# Design review: a nanobody against a WYL domain-containing protein

The target is a WYL domain-containing protein from Thalassovita litoralis.

Target sequence: MIADIGQILPEAEKLLELHQLYRPMRQYHTSEAEDARGLSVLHDACLFSRPVSFDYTDLKGQKTSRRVLPIEIVHPATGIQLLAWCEKRQAHRKFFVKEIHGLRVHAGDFSARRADLIQGAIEERQDWEDSY

Starting nanobody, numbered sequentially along the chain: EVQLLESGGGLVQPGGSLRLSCAASGRSLGVFENAWFRQAPGKERELVSEIYRRGTTDYADSVKGRFTISRDNSKNTLYLQMNSLKPEDTAVYYCNAFFSLDYDDLDYWGQGTLVTVSS

Predicted starting complex, target first:
Amino acid sequence: MIADIGQILPEAEKLLELHQLYRPMRQYHTSEAEDARGLSVLHDACLFSRPVSFDYTDLKGQKTSRRVLPIEIVHPATGIQLLAWCEKRQAHRKFFVKEIHGLRVHAGDFSARRADLIQGAIEERQDWEDSY
Amino acid sequence: EVQLLESGGGLVQPGGSLRLSCAASGRSLGVFENAWFRQAPGKERELVSEIYRRGTTDYADSVKGRFTISRDNSKNTLYLQMNSLKPEDTAVYYCNAFFSLDYDDLDYWGQGTLVTVSS
């Protein structure tokens, strides 16, 4: 009981901190919303800590296939994005949901790593802020 | 903000070697994913090699075994060692630094350095 509550509280605190990092500065919203089914699949994958794969077109126009551990969906002013951990890159990445195609959910459960992965994203952002 | 300056390009004979450097200023390269891209005349820019934040590397098939990407964080410099050069490696080579976790994605490019492989 107490151990379960303690584990839930540290993860919730990390998620709150993560959302503060990506809160929109000017409250812009785009009407270019994604397929509701695709967004629902991503929400469930984050919630249940399931690996996913998809094809992605980046800002450079480069098309790649990605396999990631989805952490959280974030809503900065530039659009809805998936924050995820990439094992190949050993780094977190943000992906515009509208550029995700061919989404597939895979077997697996990374829930034991989730709190550490959330903390890792916060630390990567902090390292960036300190990199002067 | 972040500035990237490539050097080390030049004219070289087939089979030769060159070492490209990319000096960074403004921020530490260690927080970015870094890459080398190239663009040959009449072709689209293509990825040559990546080095990820934690040091893992990846290469385009056309350069595997011949090219080596590396990063020296103490000198804030990215390198590309190019061996066994071929005429098809002729291109302008660009340094890239990418960071995804700022509010917006950050994508920095150098001006490029020309590599010509010709007899």

All structures and binding outcomes here are predicted, not measured.

## Step 1

The prediction for D102F/Y103D/D107N is that binding goes down. In CDR3, F102 trades a salt bridge with target R125 for packing against L21, Y22 and R125. D103 loses the tyrosine's contacts with target Y22, P76 and A77, and N107 gives up a salt bridge to target K60. Binder S100 also loses its hydrogen bonds to target K94. These losses seem to outweigh the new packing, and the start remains the working design.

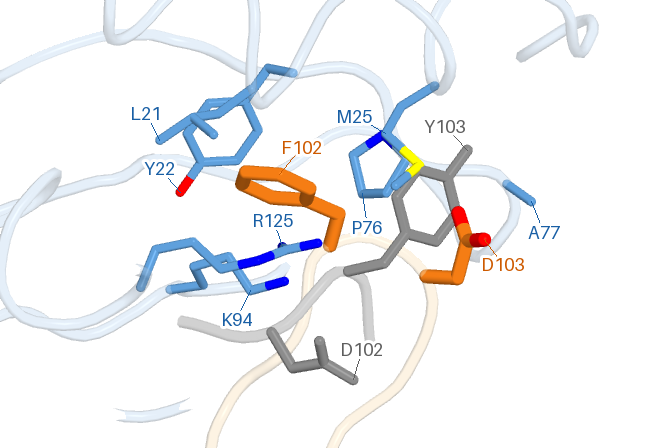
Y103D and D102F, with old side chains gray and new ones orange, near target Y22, P76, A77 and R125 in blue. The close-ups each come from a single predicted structure, whose polar contacts are dashed; the text follows the consensus of the predictions, so the two can differ.

## Step 2

For mutant G26Y/R27T/T56Q, predicted binding is greatly diminished. G26 and T56 only graze the target, but R27 in CDR1 lies against target W128 and Y132 and hydrogen-bonds to S131. Threonine is probably too short to do that, though the variant has no reliable pose to confirm it.

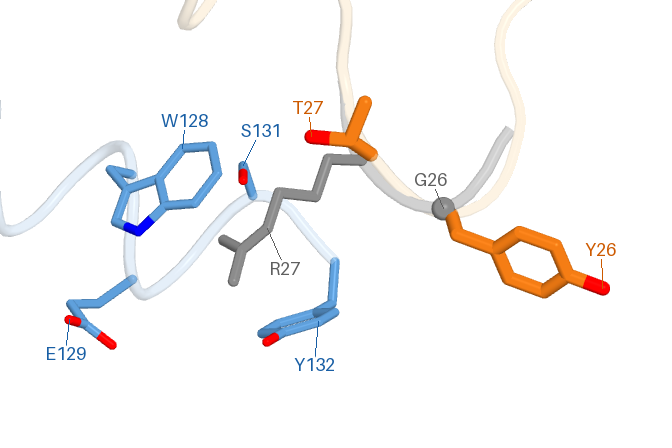
R27T and G26Y, laid onto the earlier design's pose, near target W128, S131 and Y132.

## Step 3

The F99Y/L101G/Y103D variant is expected to associate less readily than the working design. Its placement is uncertain, so only the old contacts offer clues. Glycine removes the leucine that rests against target H92, A121 and E124, and may loosen CDR3, while aspartate again replaces the ring beside target Y22 and P76.

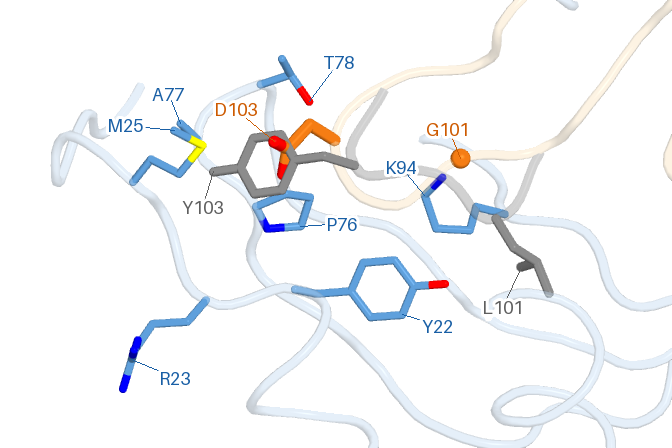
Y103D and L101G, laid onto the earlier design's pose, near target Y22, P76, A77 and K94.

## Step 4

With the working design as the baseline, E33K/F99W sharply lowers predicted affinity. Binder E33 forms salt bridges with target R89 and R93, which would likely repel a lysine. Tryptophan may also crowd the spot where F99 meets target W128. No dependable pose emerges, and the effects cannot be separated.

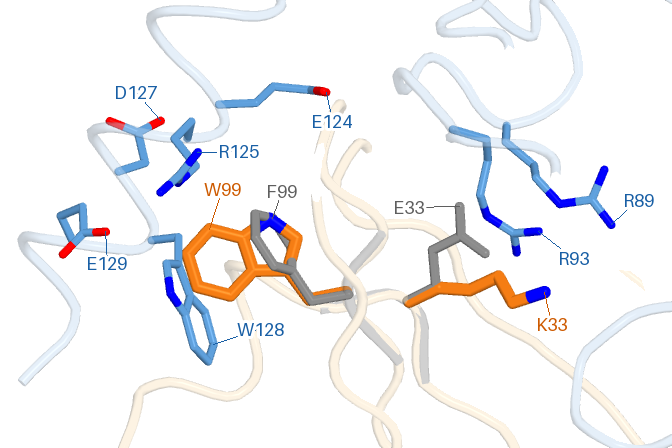
E33K and F99W, laid onto the earlier design's pose, near target R89, R93 and W128.

## Step 5

F99Y/D102F probably leaves the binder holding the target less tightly, according to the prediction. It alters the ring against target W128 and removes the salt bridge from binder D102 to target R125. The modelled complex is too uncertain to show what replaces these contacts, and the pair is set aside.

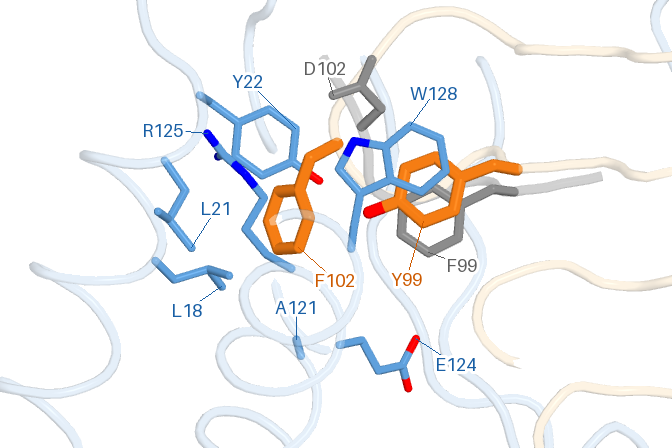
D102F and F99Y near target L18, L21, Y22, R125 and W128.

## Step 6

The computed call for R27G/F99Y/S100E is that binding falls steeply. Glycine strips away the arginine that engages target W128, S131 and Y132. Glutamate may be too large where binder S100 hydrogen-bonds to the backbone of target K94. Both explanations are tentative, as the variant cannot be placed with confidence.

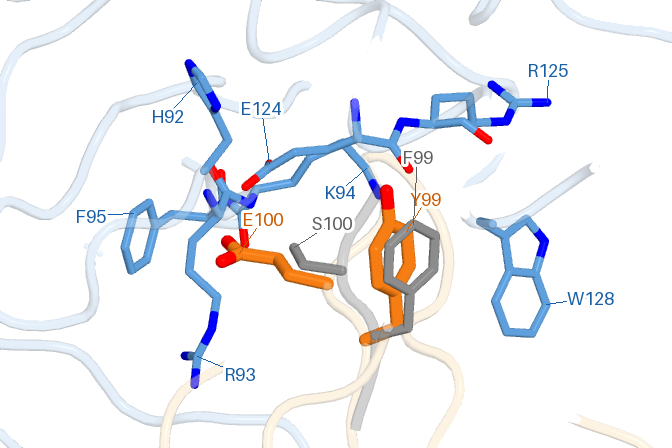
S100E and F99Y, laid onto the earlier design's pose, near target R93, K94 and W128.

## Step 7

For mutant S28R/T56I/D107N, predicted binding is enhanced. R28 in CDR1 keeps the backbone hydrogen bond to target S131, packs against it and adds a salt bridge to target D127. I56 in CDR2 rests on target Q90, whereas threonine only brushed K88. N107 loses its salt bridge to target K60, but binder E50 picks one up. The added charge pair and packing plausibly supply the gain, and all three substitutions enter the working design.

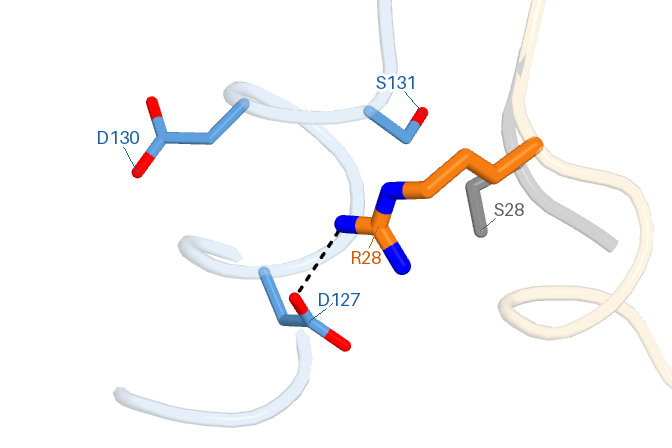
S28R near target D127, D130 and S131.

## Step 8

The F99Y variant is predicted to associate about as readily as the working design. The ring stays against target W128 but no longer packs against R125, and the hydroxyl finds no hydrogen-bond partner on the target. Either ring appears to serve, and F99 stays.

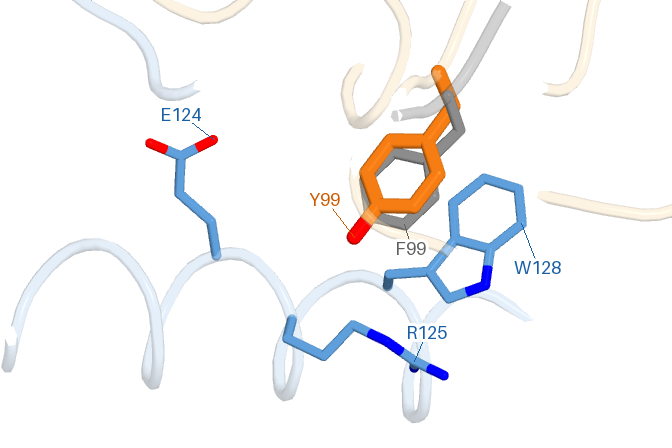
F99Y near target E124, R125 and W128.

## Step 9

Relative to the working design, R28S/I56V/F99Y lowers computed affinity. S28 keeps the backbone bond to target S131 but loses the salt bridge to D127, and the shorter V56 no longer reaches target Q90. Since F99Y alone is roughly neutral, the cost probably lies at binder position 28, 56 or both.

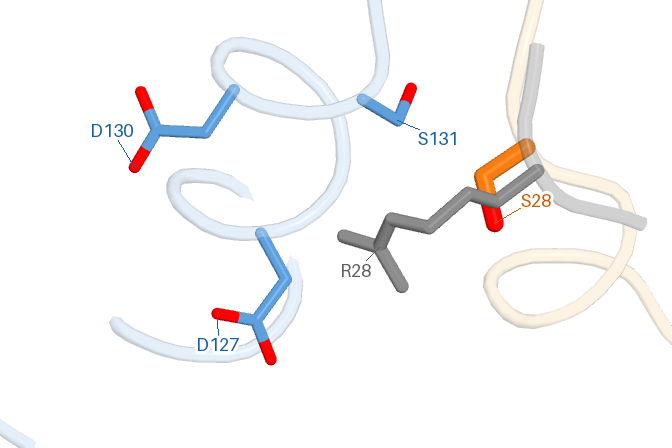
R28S near target D127, D130 and S131.

## Step 10

E50Q/F99M/L106F is expected to leave the binder gripping the target far less tightly. Glutamine cannot keep the salt bridge from binder E50 to target K60, and the other substitutions reshape side chains that lie against target W128. Without a trustworthy pose, the cause remains open.

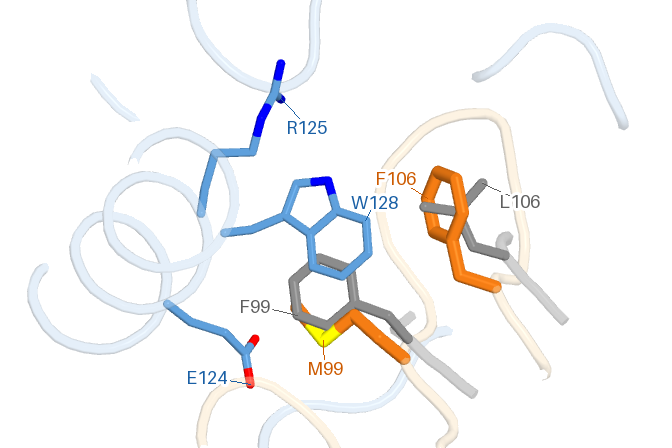
F99M and L106F near target E124, R125 and W128.

## Step 11

The prediction for F99Y/D102F on the current working design is that binding goes up. Y99 stays against target W128. F102 gives up the salt bridge to target R125 and settles against L18, L21, Y22, A121 and R125, a largely nonpolar helical patch. It also removes a negative charge near target E129.

Given step 8, D102F is the likely driver. The same pair fares worse in step 5, so its benefit seems to depend on the substitutions from step 7. Both are carried forward.

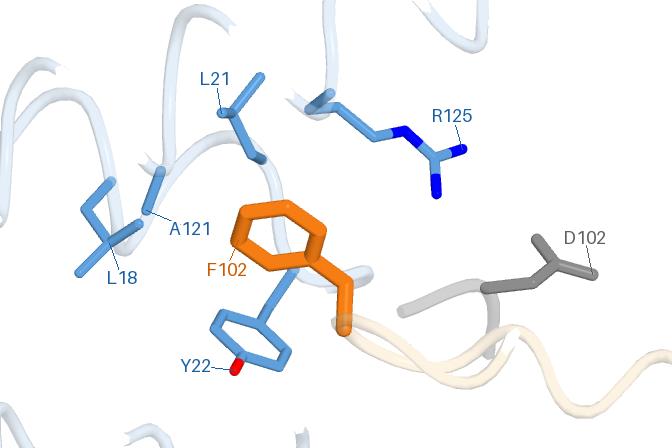
D102F, with the old binder laid onto the new pose, near target L18, L21, Y22, A121 and R125.

## Step 12

For mutant D58E/F102D, modelled binding is diminished. Binder E58 keeps the salt bridge to target K88 and adds packing there. D102 regains its salt bridge to target R125 but vacates the nonpolar patch. This suggests the ring is worth more here than the charge pair, although D58E is not tested alone.

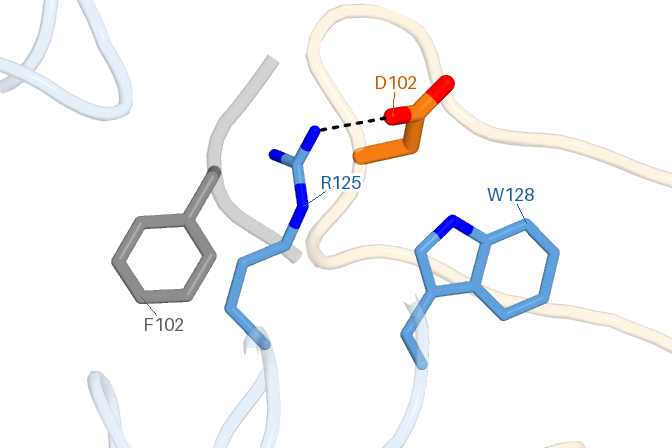
F102D, with the old binder laid onto the new pose, near target R125 and W128.

## Step 13

The R53Y variant is predicted to associate more readily than the working design. This CDR2 arginine forms salt bridges with target E124 and D127. Tyrosine instead lies across target A91, E124 and D127 and hydrogen-bonds to D127. Broader packing with a polar anchor apparently more than repays the lost charge, and Y53 joins the working design.

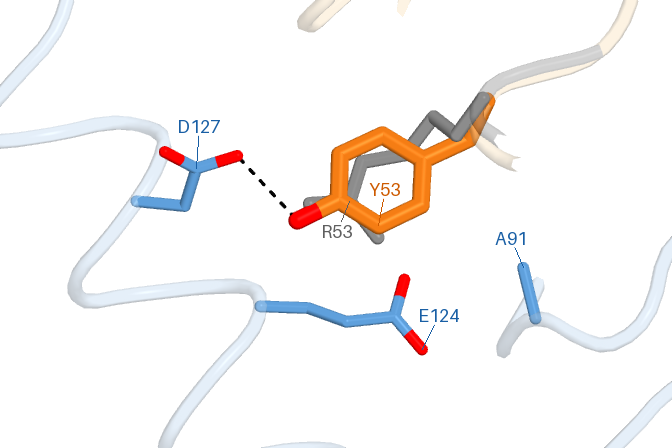
R53Y near target A91, E124 and D127.

## Step 14

Compared with the working design, D104G/L106F keeps predicted affinity near baseline. G104 loses the hydrogen bond and packing with target T78 but makes a backbone hydrogen bond to K94. F106 meets target W128 as leucine does, and binder Y103 gains contact with target W128 and E129. Gains and losses seem to cancel, and neither substitution is kept.

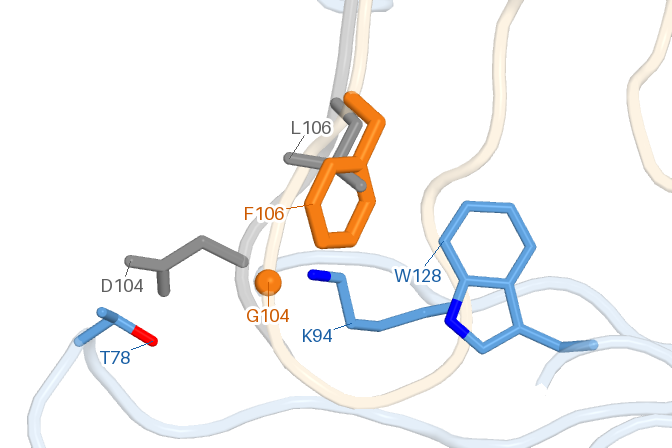
D104G and L106F near target T78, K94 and W128.

## Step 15

F98H/Y103A probably loosens binding, as modelled. Binder F98 rests against target D58 and K60, whereas the more polar histidine holds no consistent contact. A103 keeps its backbone bond to target K94, but binder S100 loses its bonds to that residue's backbone. Either substitution could contribute, and both aromatic residues stay.

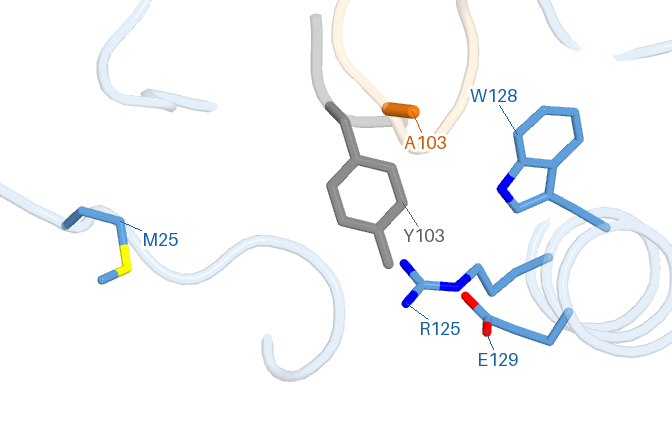
Y103A near target M25, R125, W128 and E129.

## Step 16

The computed call for Y52L/I56L/D104N is that binding drops sharply. L52 retains contact with target R89 but loses K88, L56 touches target R89 as well as Q90, and N104 loses the hydrogen bond to target T78. Binder E50 switches from target K60 to R89, and binder Y53 leaves target A91. A shift across CDR2 may be responsible, though these modest changes do not fully explain so large a drop.

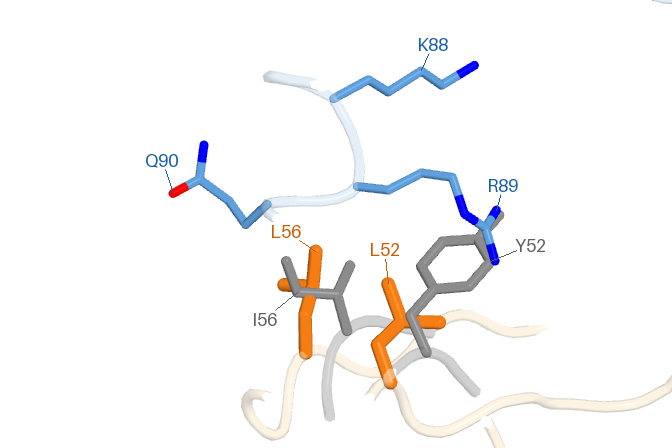
I56L and Y52L near target K88, R89 and Q90.

## The final design and what the target wants

The best design is the working design from step 13, carrying S28R/R53Y/T56I/F99Y/D102F/D107N. It is predicted to bind far better than the start, with a confidently modelled interface.

Final sequence: EVQLLESGGGLVQPGGSLRLSCAASGRRLGVFENAWFRQAPGKERELVSEIYYRGITDYADSVKGRFTISRDNSKNTLYLQMNSLKPEDTAVYYCNAFYSLFYDDLNYWGQGTLVTVSS

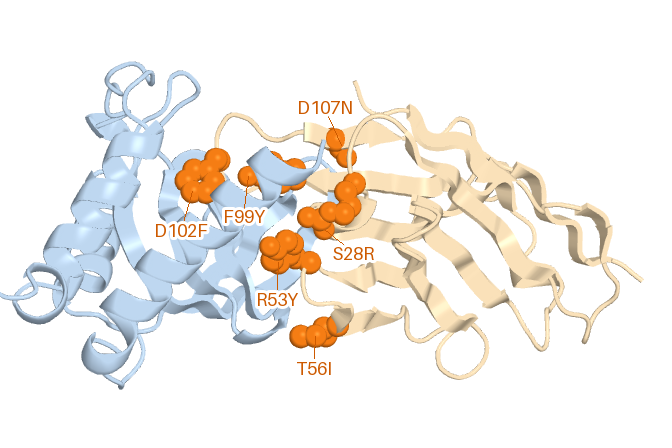
The whole final complex, with the target pale blue, the binder pale orange and side chains that differ from the start as orange spheres.

The predictions favor a binder that surrounds target W128 with R27, V31, F32, L106 and a phenylalanine or tyrosine at 99. Nearby, target D127 suits a long cation at binder position 28 and a hydrogen-bonding ring at 53. With R28, I56 and N107 in place, phenylalanine is preferred over aspartate at 102, facing target L18, L21 and Y22.

The target's basic K60, K88, R89, R93 and K94 are matched by acidic binder residues at 33, 50, 58 and 105. Packing comes from binder Y52, I56, F98 and L101, while the small S100 bonds to the backbone of target K94.

The predictions disfavor variants that shorten binder R27, reverse or remove the charge at 33 or 50, put glutamate at 100 or glycine at 101, or replace the rings at 52, 98 or 103. Each of these comes bundled with other substitutions, so the warnings are provisional. They also argue against protecting every salt bridge: at binder positions 53 and 102, a well-seated aromatic ring is predicted to do better.